# Reshaping a minibinder against a DUF669 domain-containing protein

The surface covered by this binder ran from a partly hydrophobic patch among the target's helices, across its strands, and out to loops rich in charged residues. The target was a DUF669 domain-containing protein.

Target sequence: MSLLRNQKIRLNEMSNVMFVYNEELALSAGQSGFITESGAYIITISEAKFTTGKGGACFIEFSGESNDGRKVNYLSVCYKKNDGMDNQYGINMINAIIGCAGVKQLSYITKDDNTFIAPELTGKTVGLVLQKTLRTKKSDGNDTFGFDIRIPFIAKTSQTLQELKEGKVAETINNIVSNLKDRDERKKSHNNSNDNCYDSNMQPNQFDDNFSPF

The 68-residue minibinder spanned that surface with two helices joined by a long loop.

Starting design: QASDLSDEEFLEIFTKEYKALLKAAQNPDFIPPRRRFRAADPNNPDGDPDDEEEEDPDDSEFLALLNQ

The predicted pose of the binder on its target:
């Protein structure tokens, strides 16, 4: 077992430097009770649940609360595509989240109504860089937004897993956030709608069922 | 035992997979492949996904990063 994974500590006195000098964000943090902006957050996960999309794709979906009391819901990661093939980006993301949270594996339990929960993540704290995406809802034309997880990091030190392994100070997350921009998909979402995503699942895997979520 | 040595192997595997995510996150032009949008705006209480992005995600750009 490597103690460096989640036992190490504040390597220096600047462990929370990325939040110390941003009084404007701190002053606005309690206004909505929810996270509303792109940025890096220390999130305590309230629930991680497995869901299935209409076409059969598989997701894990997180809800949680930042250490300043703001909530966030609907952080979705797709790990299996409609055709049953892995979404490698999503798999890497899930592995990174559990690694940064200090969890070695996920299991699932049934909650109700075909809802499956990953209990190992409830109450765990992880750093997440979130990127806001602006959209126009098709159902009513109103503006809305959601978040994508860009990368997880170690909550206690703000280090990436790479910085933790190499014994380096936390620096990379701040650099990522400094270049982070919201994505405005309001026009693109309108232009890209509708096709055919049903793709015929050309990869044949009729008996690789038992999809159990891992 | 071999499971205990897996901590070093575990870190090596995580490091490679994490490096690919890190390269993607550091590139502001990278578009994460995602399956569906879920609105998180508290002023939009539906919470229901807009299904416009139910296509299977194209992960070829990420696979290229992973294979570097």
């Amino acid at each position: 077992m490597s103690l460096l994974r989640n036992q190490k500590i504040r390597l220096n006195e600047m462990s929370n430097v990325m939040f110390v000098y941003n009084e404007e964000l701190a002053l606005s943090a309690g206004q909505s009770g929810f996270i509303t902006e792109s940025g890096a957050y220390i999130i305590t996960i309230s629930e991680a649940k497995f869901t299935t999309g209409k076409g059969g794709a598989c997701f894990i979906e997180f809800s949680g609360e930042s250490n300043d009391g703001r909530k966030v819901n609907y952080l979705s990661v797709c790990y299996k595509k409609n055709d049953g093939m892995d979404n490698q980006y999503g798999i890497n993301m899930i592995n990174a989240i559990i690694g940064c949270a200090g969890v070695k594996q996920l299991s699932y339990i049934t909650k109700d109504d075909n809802t499956f929960i990953a209990p190992e993540l409830t109450g765990k704290t992880v750093g997440l860089v979130l990127q806001k995406t602006l959209r126009t809802k098709k159902s009513d034309g109103n503006d809305t937004f959601g978040f994508d997880i860009r990368i997880p990091f170690i909550a206690k030190t703000s280090q990436t897993l790479q910085e933790l392994k190499e014994g380096k100070v936390a620096e990379t997350i701040n650099n990522i956030v400094s270049n982070l921009k919201d994505r405005d998909e309001r026009k693109k979402s309108h232009n890209n709608s509708n096709d055919n995503c049903y793709d015929s699942n050309m990869q044949p895997n009729q008996f690789d069922d038992n999809f159990s979520p891992f | 035992q071999a499971s205990d040595l897996s901590d070093e192997e575990f870190l090596e595997i995580f490091t490679k997979e994490y490096k690919a995510l890190l390269k993607a996150a550091q590139n502001p032009d990278f578009i994460p492949p995602r399956r569906r949008f879920r609105a998180a705006d508290p002023n939009n209480p539906d919470g229901d996904p807009d299904d416009e992005e139910e296509e299977d995600p194209d992960d070829s750009e990420f696979l290229a990063l992973l294979n570097q």

Its first helix lay along target residues Asn92, Asn95, Ile151 and Leu161, its loop crossed the target's strands, and its second helix met the target's Gln88, Tyr89 and Asn92. All structures and binding effects here were predicted by computation, not measured in a laboratory. A script chose the changes, and each mutant was built from the running best and compared with it.

## 1. R34Y/F37Y/D41T

We began in the binder's loop. Arg34 formed a salt bridge with target Asp148, Phe37 lay across the target's strands, and Asp41 paired its backbone with that of target Phe145.

The mutant ranked about the same, so the starting design remained the running best. Tyr34 moved toward target Cys78 and Tyr89, Tyr37 retained only target Arg135, and Thr41 made little contact. New packing may have offset the losses.

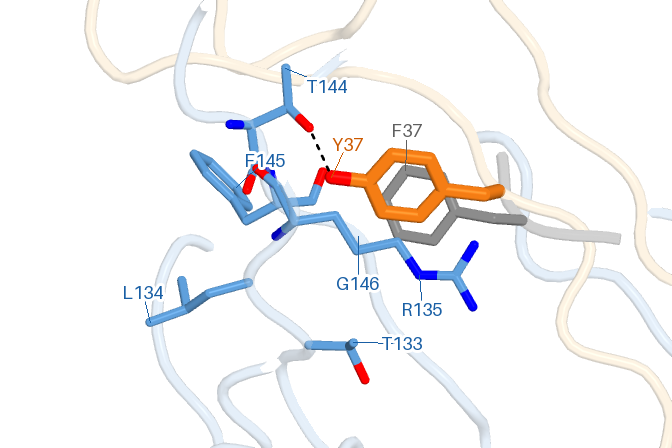
F37Y near target Thr133, Arg135 and Phe145, with the old side chain in gray, the new in orange and target residues in blue. Dashes in these pictures mark polar contacts in a single prediction; the discussion ignores those that don't recur across predictions.

## 2. D56N/L63Y

In the binder's loop, Asp56 hydrogen-bonded to the target backbone at Asn82 and Asp83, while Leu63 of the second helix touched target Gln88.

Predicted binding was essentially unchanged. Asn56 had no lasting contact, and Tyr63 still met target Gln88. Removing a negative charge beside target Asp83 may have compensated for the missing hydrogen bonds.

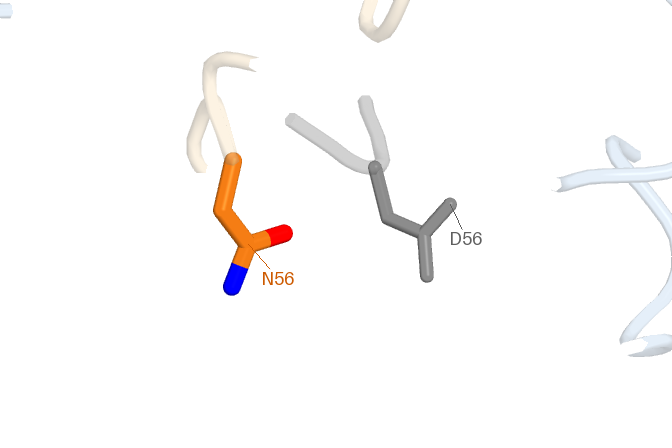
D56N, with the old binder overlaid on the new pose and no target residue near enough to draw.

## 3. F14Q/R38Y

Phe14, in the binder's first helix, rested against target Asn95 and Gly99. In the loop, Arg38 formed a salt bridge with target Glu61 and touched target Tyr74.

The ranking held steady. The binder shifted, Gln14 only grazed the target, and Tyr38 settled on target Phe145. Neither original side chain appeared essential, perhaps because loop prolines found additional packing.

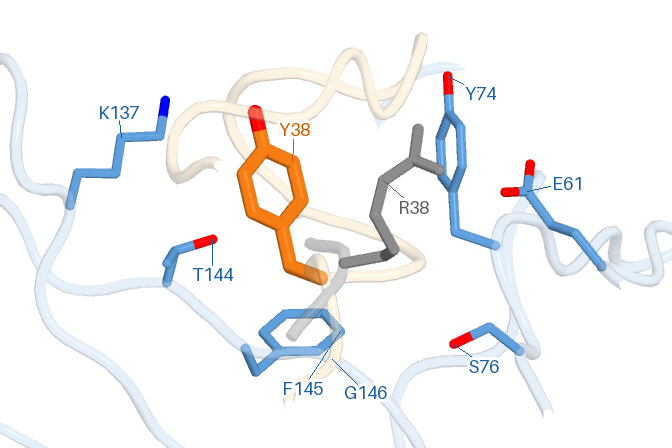
R38Y with target Glu61, Tyr74 and Phe145.

## 4. A24D/R35W

Near the end of the first helix, the backbone of binder Ala24 hydrogen-bonded to target Arg150. Binder Arg35 lay against the target's Ala57 and Phe59 and hydrogen-bonded to its Asn82.

This mutant ranked level with the running best. Asp24 lost the backbone bond, while Trp35 spread over target Phe59, Cys78, Lys81 and Asn87. Its broad ring plausibly made up for the lost polar contacts.

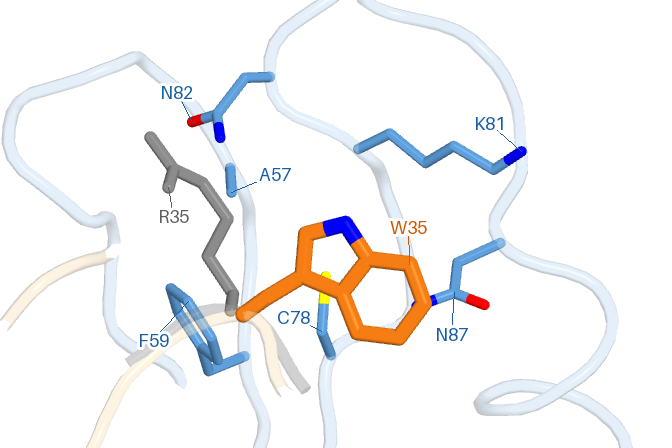
R35W among target Phe59, Cys78, Lys81 and Asn87.

## 5. T15V/R36K/E54R

Thr15 of the first helix touched target Lys165. In the loop, Arg36 contacted target Thr51 and Phe59 and formed a salt bridge with target Glu61, while Glu54 brushed target Asn82.

Together, the changes left the ranking about where it was. Val15 added packing against target Leu161, but neither Lys36 nor Arg54 found a steady partner. The Arg36 contacts seemed dispensable, or else the helix compensated.

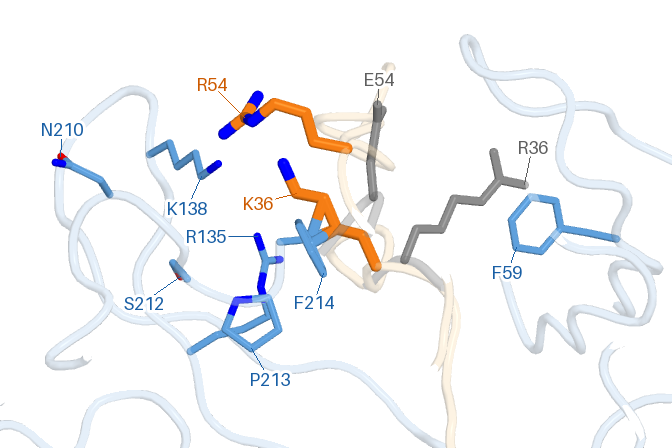
R36K and E54R with target Phe59, Arg135 and Lys138.

## 6. Y18F/A25N

Both changes fell in the first helix. Tyr18 sat among target Ala96, Ile151, Thr160 and Leu161 and hydrogen-bonded to the backbone of target Pro152. Ala25 fitted against target Arg150 and Ile151, bonding to the arginine through its backbone.

The mutant ranked worse and was set aside. Phe18 kept the packing but had no hydroxyl for the hydrogen bond. Asn25 bonded to target Arg150 but left Ile151, and binder neighbours Ala24 and Gln26 lost contacts. The missing hydroxyl, crowding at position 25, or both could have been responsible.

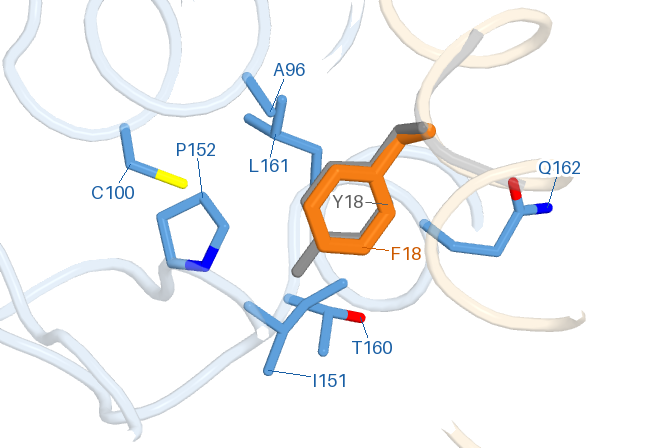
Y18F among target Ala96, Ile151, Pro152 and Leu161.

## 7. L11M/F14H/R38K

On the first helix, Leu11 scarcely reached target Lys165, and Phe14 covered target Asn95 and Gly99. The loop's Arg38 engaged target Glu61 and Tyr74.

No real difference in binding was predicted. Met11 reached target Leu164, His14 hydrogen-bonded to the backbone of target Asn95, and Lys38 kept only target Tyr74. Gains along the helix may have balanced the loop's lost salt bridges.

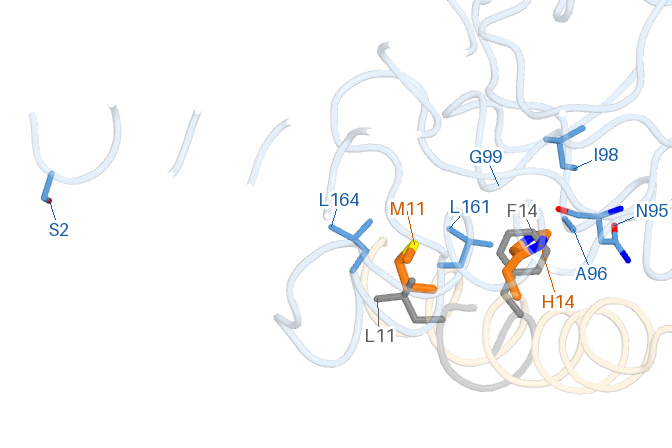
F14H and L11M with target Asn95, Ile98 and Leu164.

## 8. A40M/E52I

In the binder's loop, Ala40 paired backbones with target Phe145 and touched target Phe147. Binder Glu52 formed a salt bridge with target Lys138.

The pair ranked much like the running best. Met40 preserved the backbone bond and reached target Phe34, although binder Asp41 lost its own pairing. Ile52 lay against target Arg135 and Lys138. This looked like an even trade of polar contacts for packing.

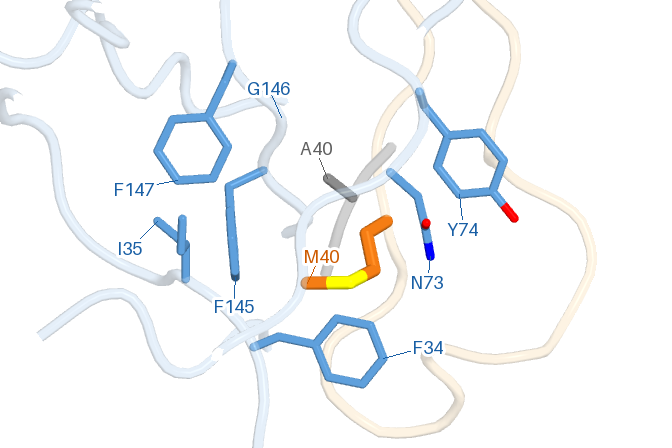
A40M near target Phe34, Phe145 and Phe147.

## 9. R36E/E54L/E55R

These changes rearranged charge in the binder's loop. Arg36 had engaged target Thr51, Phe59 and Glu61, Glu54 had skimmed target Asn82, and Glu55 had lacked a regular partner.

The ranking hardly moved. Glu36 and Arg55 made only glancing contact, while Leu54 met target Lys54. Binder Arg35 took over the hydrogen bond to target Thr51, suggesting that the loop could adjust around a reversed charge.

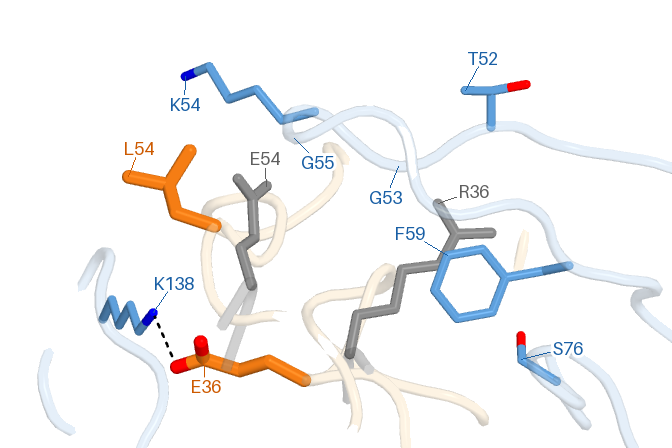
R36E and E54L with target Lys54, Phe59 and Lys138.

## 10. D4S/N27S/N44D

Asp4, near the binder's N-terminus, had no stable contact. In the long loop, the backbone of Asn27 hydrogen-bonded to target Arg150, and Asn44 touched target Lys137 and Thr144.

The predicted effect on binding was neutral. Ser27 kept the backbone bond, which needed no particular side chain. Asp44 gained a salt bridge with target Lys137 while binder Glu52 lost its bridge to target Lys138, possibly cancelling any benefit.

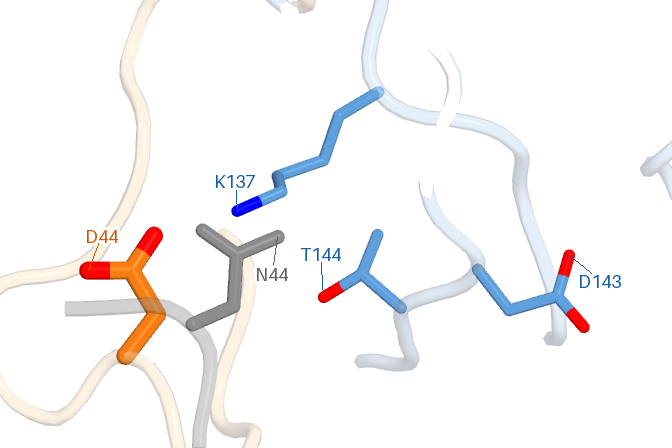
N44D beside target Lys137, Asp143 and Thr144.

## 11. F14L/T15L/E17Q

Back on the first helix, Phe14 contacted target Asn95 and Gly99, and Thr15 met target Lys165. Glu17 hydrogen-bonded to target Asn95 and, through its backbone, to target Asn92.

This mutant ranked better and became the running best, carrying all three changes forward. In a shifted pose, both leucines packed against target Leu161, and the Leu15 backbone bonded to target Gln162. Gln17, whose amide could both donate and accept hydrogen bonds, engaged target Asn92 and Asn95. A closer match of hydrophobic and polar surfaces was a plausible explanation, but no single change could take the credit.

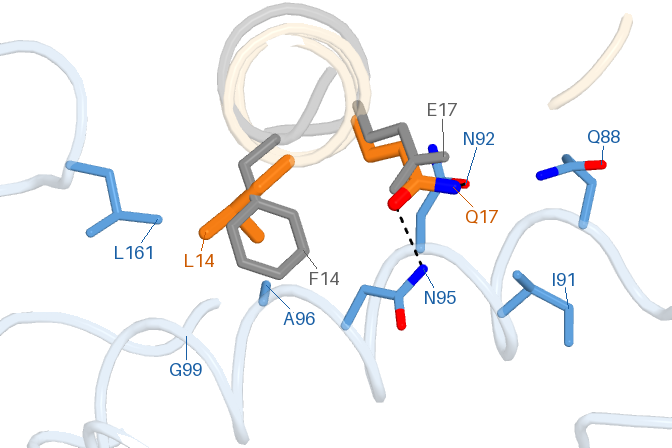
E17Q and F14L with target Asn92, Asn95 and Leu161.

## 12. K19T/P33Y/D58Q

In the new running best, Lys19 of the first helix lightly touched target Gln162. In the loop, Pro33 rested on target Tyr89 and Asp58 grazed target Asn87.

The result ranked neither higher nor lower. The pose shifted, with Thr19 hydrogen-bonding to target Gln162 and Tyr33 to the backbone of target Cys78, while Gln58 stayed peripheral. Binder Arg34 lost its salt bridge to target Asp148, which may have offset those additions.

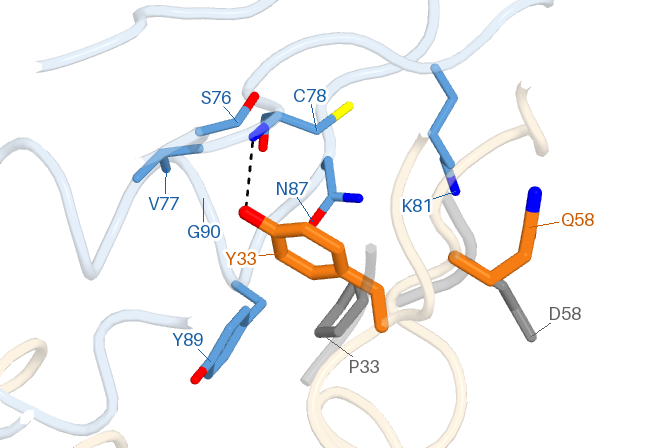
P33Y and D58Q with target Cys78, Lys81, Asn87 and Tyr89.

## 13. L14Q/N44H

Leu14 of the first helix lay against target Asn95 and Leu161. The loop's Asn44 touched target Thr144 and bonded to the backbone of target Asp143.

Predicted binding stayed about the same. Gln14 hydrogen-bonded to the backbone of target Asn95, and His44 had no consistent contact. Hydrogen bonds from binder Leu15 to target Gln162 and from the Gln17 side chain to target Asn92 also disappeared. Neither those bonds nor Leu14 therefore seemed essential to the earlier gain.

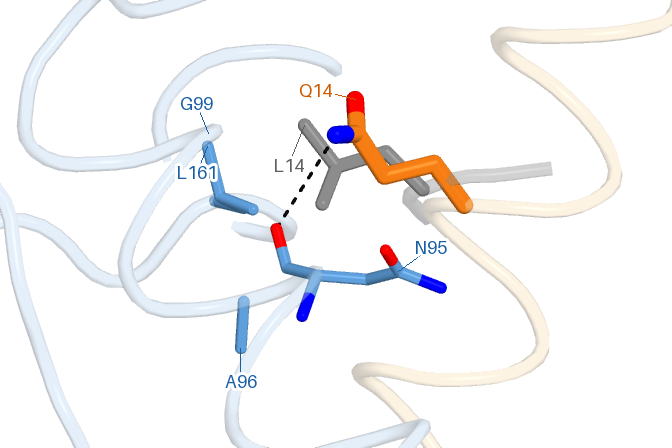
L14Q near target Asn95, Gly99 and Leu161.

## 14. F62W/L63V

On the binder's second helix, Phe62 nestled against target Gln88, Tyr89 and Asn92, and Leu63 leaned on target Gln88.

This combination ranked on a par with the running best. The pose shifted, and Trp62 kept the packing while adding a hydrogen bond to target Asn92. The shorter Val63 lost steady contact, so a gain at one position may have masked a loss at the other.

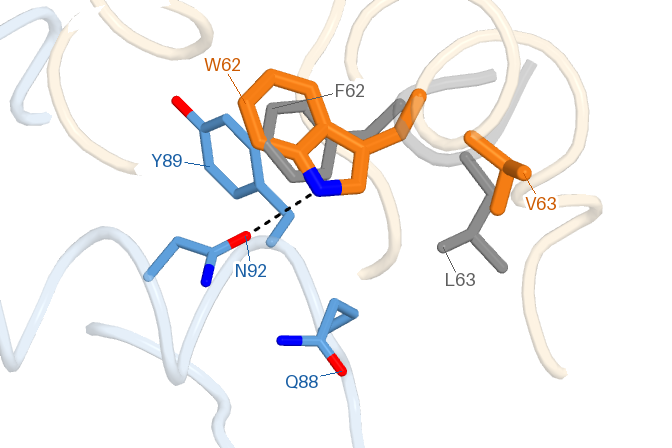
F62W and L63V with target Gln88, Tyr89 and Asn92.

## 15. R34T/A39N

In the binder's loop, Arg34 formed salt bridges with target Asp148 and Glu185 but sat near the like-charged target Arg183. Binder Ala39 touched target Thr144.

There was little movement in the ranking. Thr34 packed against target Val77, Cys78 and Tyr89, and Asn39 hydrogen-bonded to target Thr144. Amid such mixed charges, the arginine may have offered little net advantage.

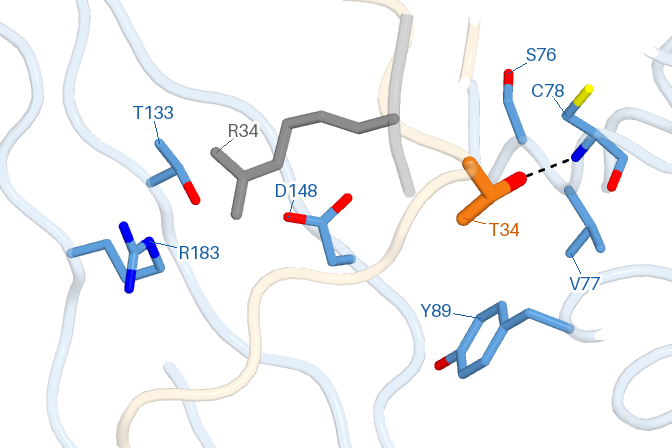
R34T with target Cys78, Tyr89, Asp148 and Arg183.

## 16. D46E/F62Y

Asp46 in the binder's loop only just reached target Lys137. Phe62 on the second helix occupied the patch formed by target Gln88, Tyr89 and Asn92.

The changes were predicted to strengthen binding, and both passed into the running best. Tyr62 retained the packing and hydrogen-bonded to target Asn92, while Glu46 had no steady partner. The tyrosine seemed the likelier contributor, though it was not tested alone. Trp62 had bonded to the same residue without a gain, so ring shape or keeping binder Leu63 may also have mattered.

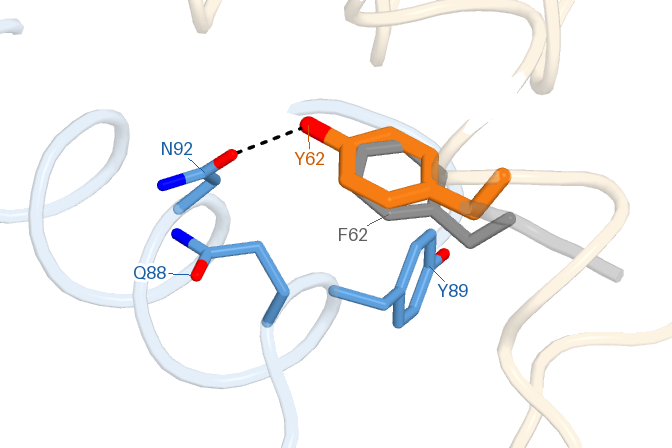
F62Y against target Gln88, Tyr89 and Asn92.

## 17. A2F/A39P

Ala2, at the binder's N-terminal end, made no regular contact, while Ala39 in the long loop rested on target Thr144.

The mutant ranked lower and was dropped. Phe2 found no partner and Pro39 still touched target Thr144, so the local contacts did not explain the result. Other loop contacts rearranged, perhaps because proline constrained the backbone, but an exposed phenylalanine could also have carried a cost.

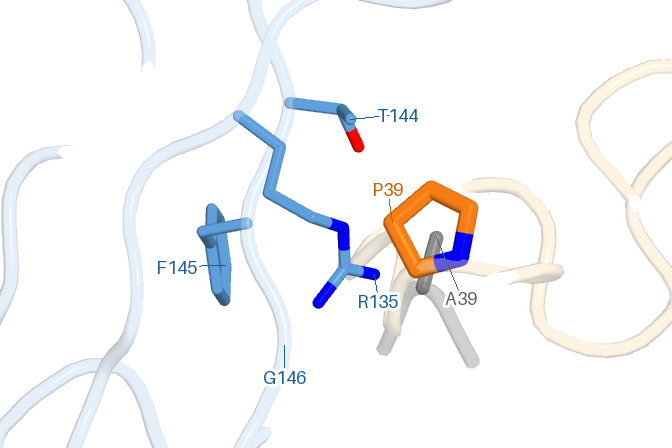
A39P beside target Arg135, Thr144 and Phe145.

## 18. Q1Y/Y62T

The binder's Gln1 had no settled contact. Tyr62 on its second helix packed against target Gln88, Tyr89 and Asn92 and hydrogen-bonded to that asparagine.

These changes were predicted to weaken binding and were not kept. Tyr1 remained unengaged, and Thr62 touched only target Tyr89. The likeliest reason was that threonine was too small to cover the patch, although Q1Y could not be ruled out.

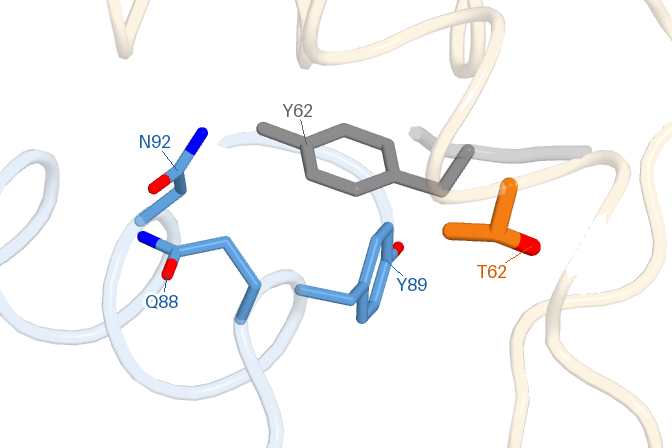
Y62T with target Gln88, Tyr89 and Asn92.

## What the target wanted from a binder

The overall best was mutant 16, which carried F14L/T15L/E17Q/D46E/F62Y. It ranked better than the starting design, and its interface was predicted with confidence.

Final design: QASDLSDEEFLEILLKQYKALLKAAQNPDFIPPRRRFRAADPNNPEGDPDDEEEEDPDDSEYLALLNQ

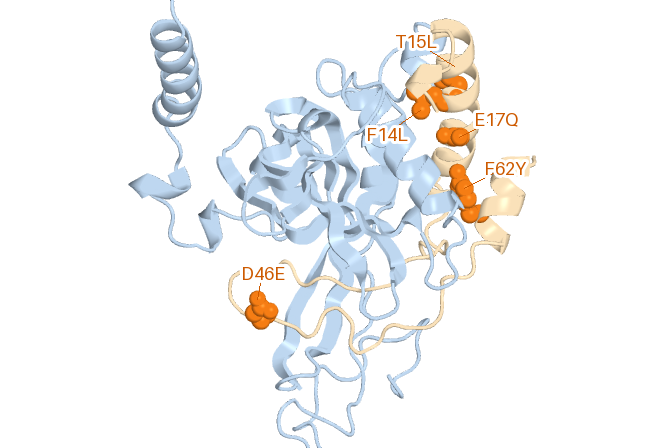
The whole final complex, with the target in pale blue, the binder in pale orange and side chains that differ from the start as orange spheres.

The predictions favored a first helix combining aliphatic side chains at positions 14 and 15, against target Leu161, with a neutral amide at 17, facing target Asn92 and Asn95. Position 14 also tolerated polar residues. Binder Tyr18, Leu21, Leu22 and a small Ala25 completed that face, although the two leucines were never varied. On the second helix, the predictions favored an aromatic ring at 62, with tyrosine in the best design supplying both packing and a hydrogen bond to target Asn92.

The binder's loop made backbone bonds to target Arg150 and Phe145 and accepted many side chains, but reshuffling its salt bridges brought no predicted gain. The changes to avoid, each inferred from a paired mutant, were removing the hydroxyl at 18 while enlarging 25, placing proline at 39 alongside a bulky hydrophobic residue at 2, and exchanging the ring at 62 for a small side chain.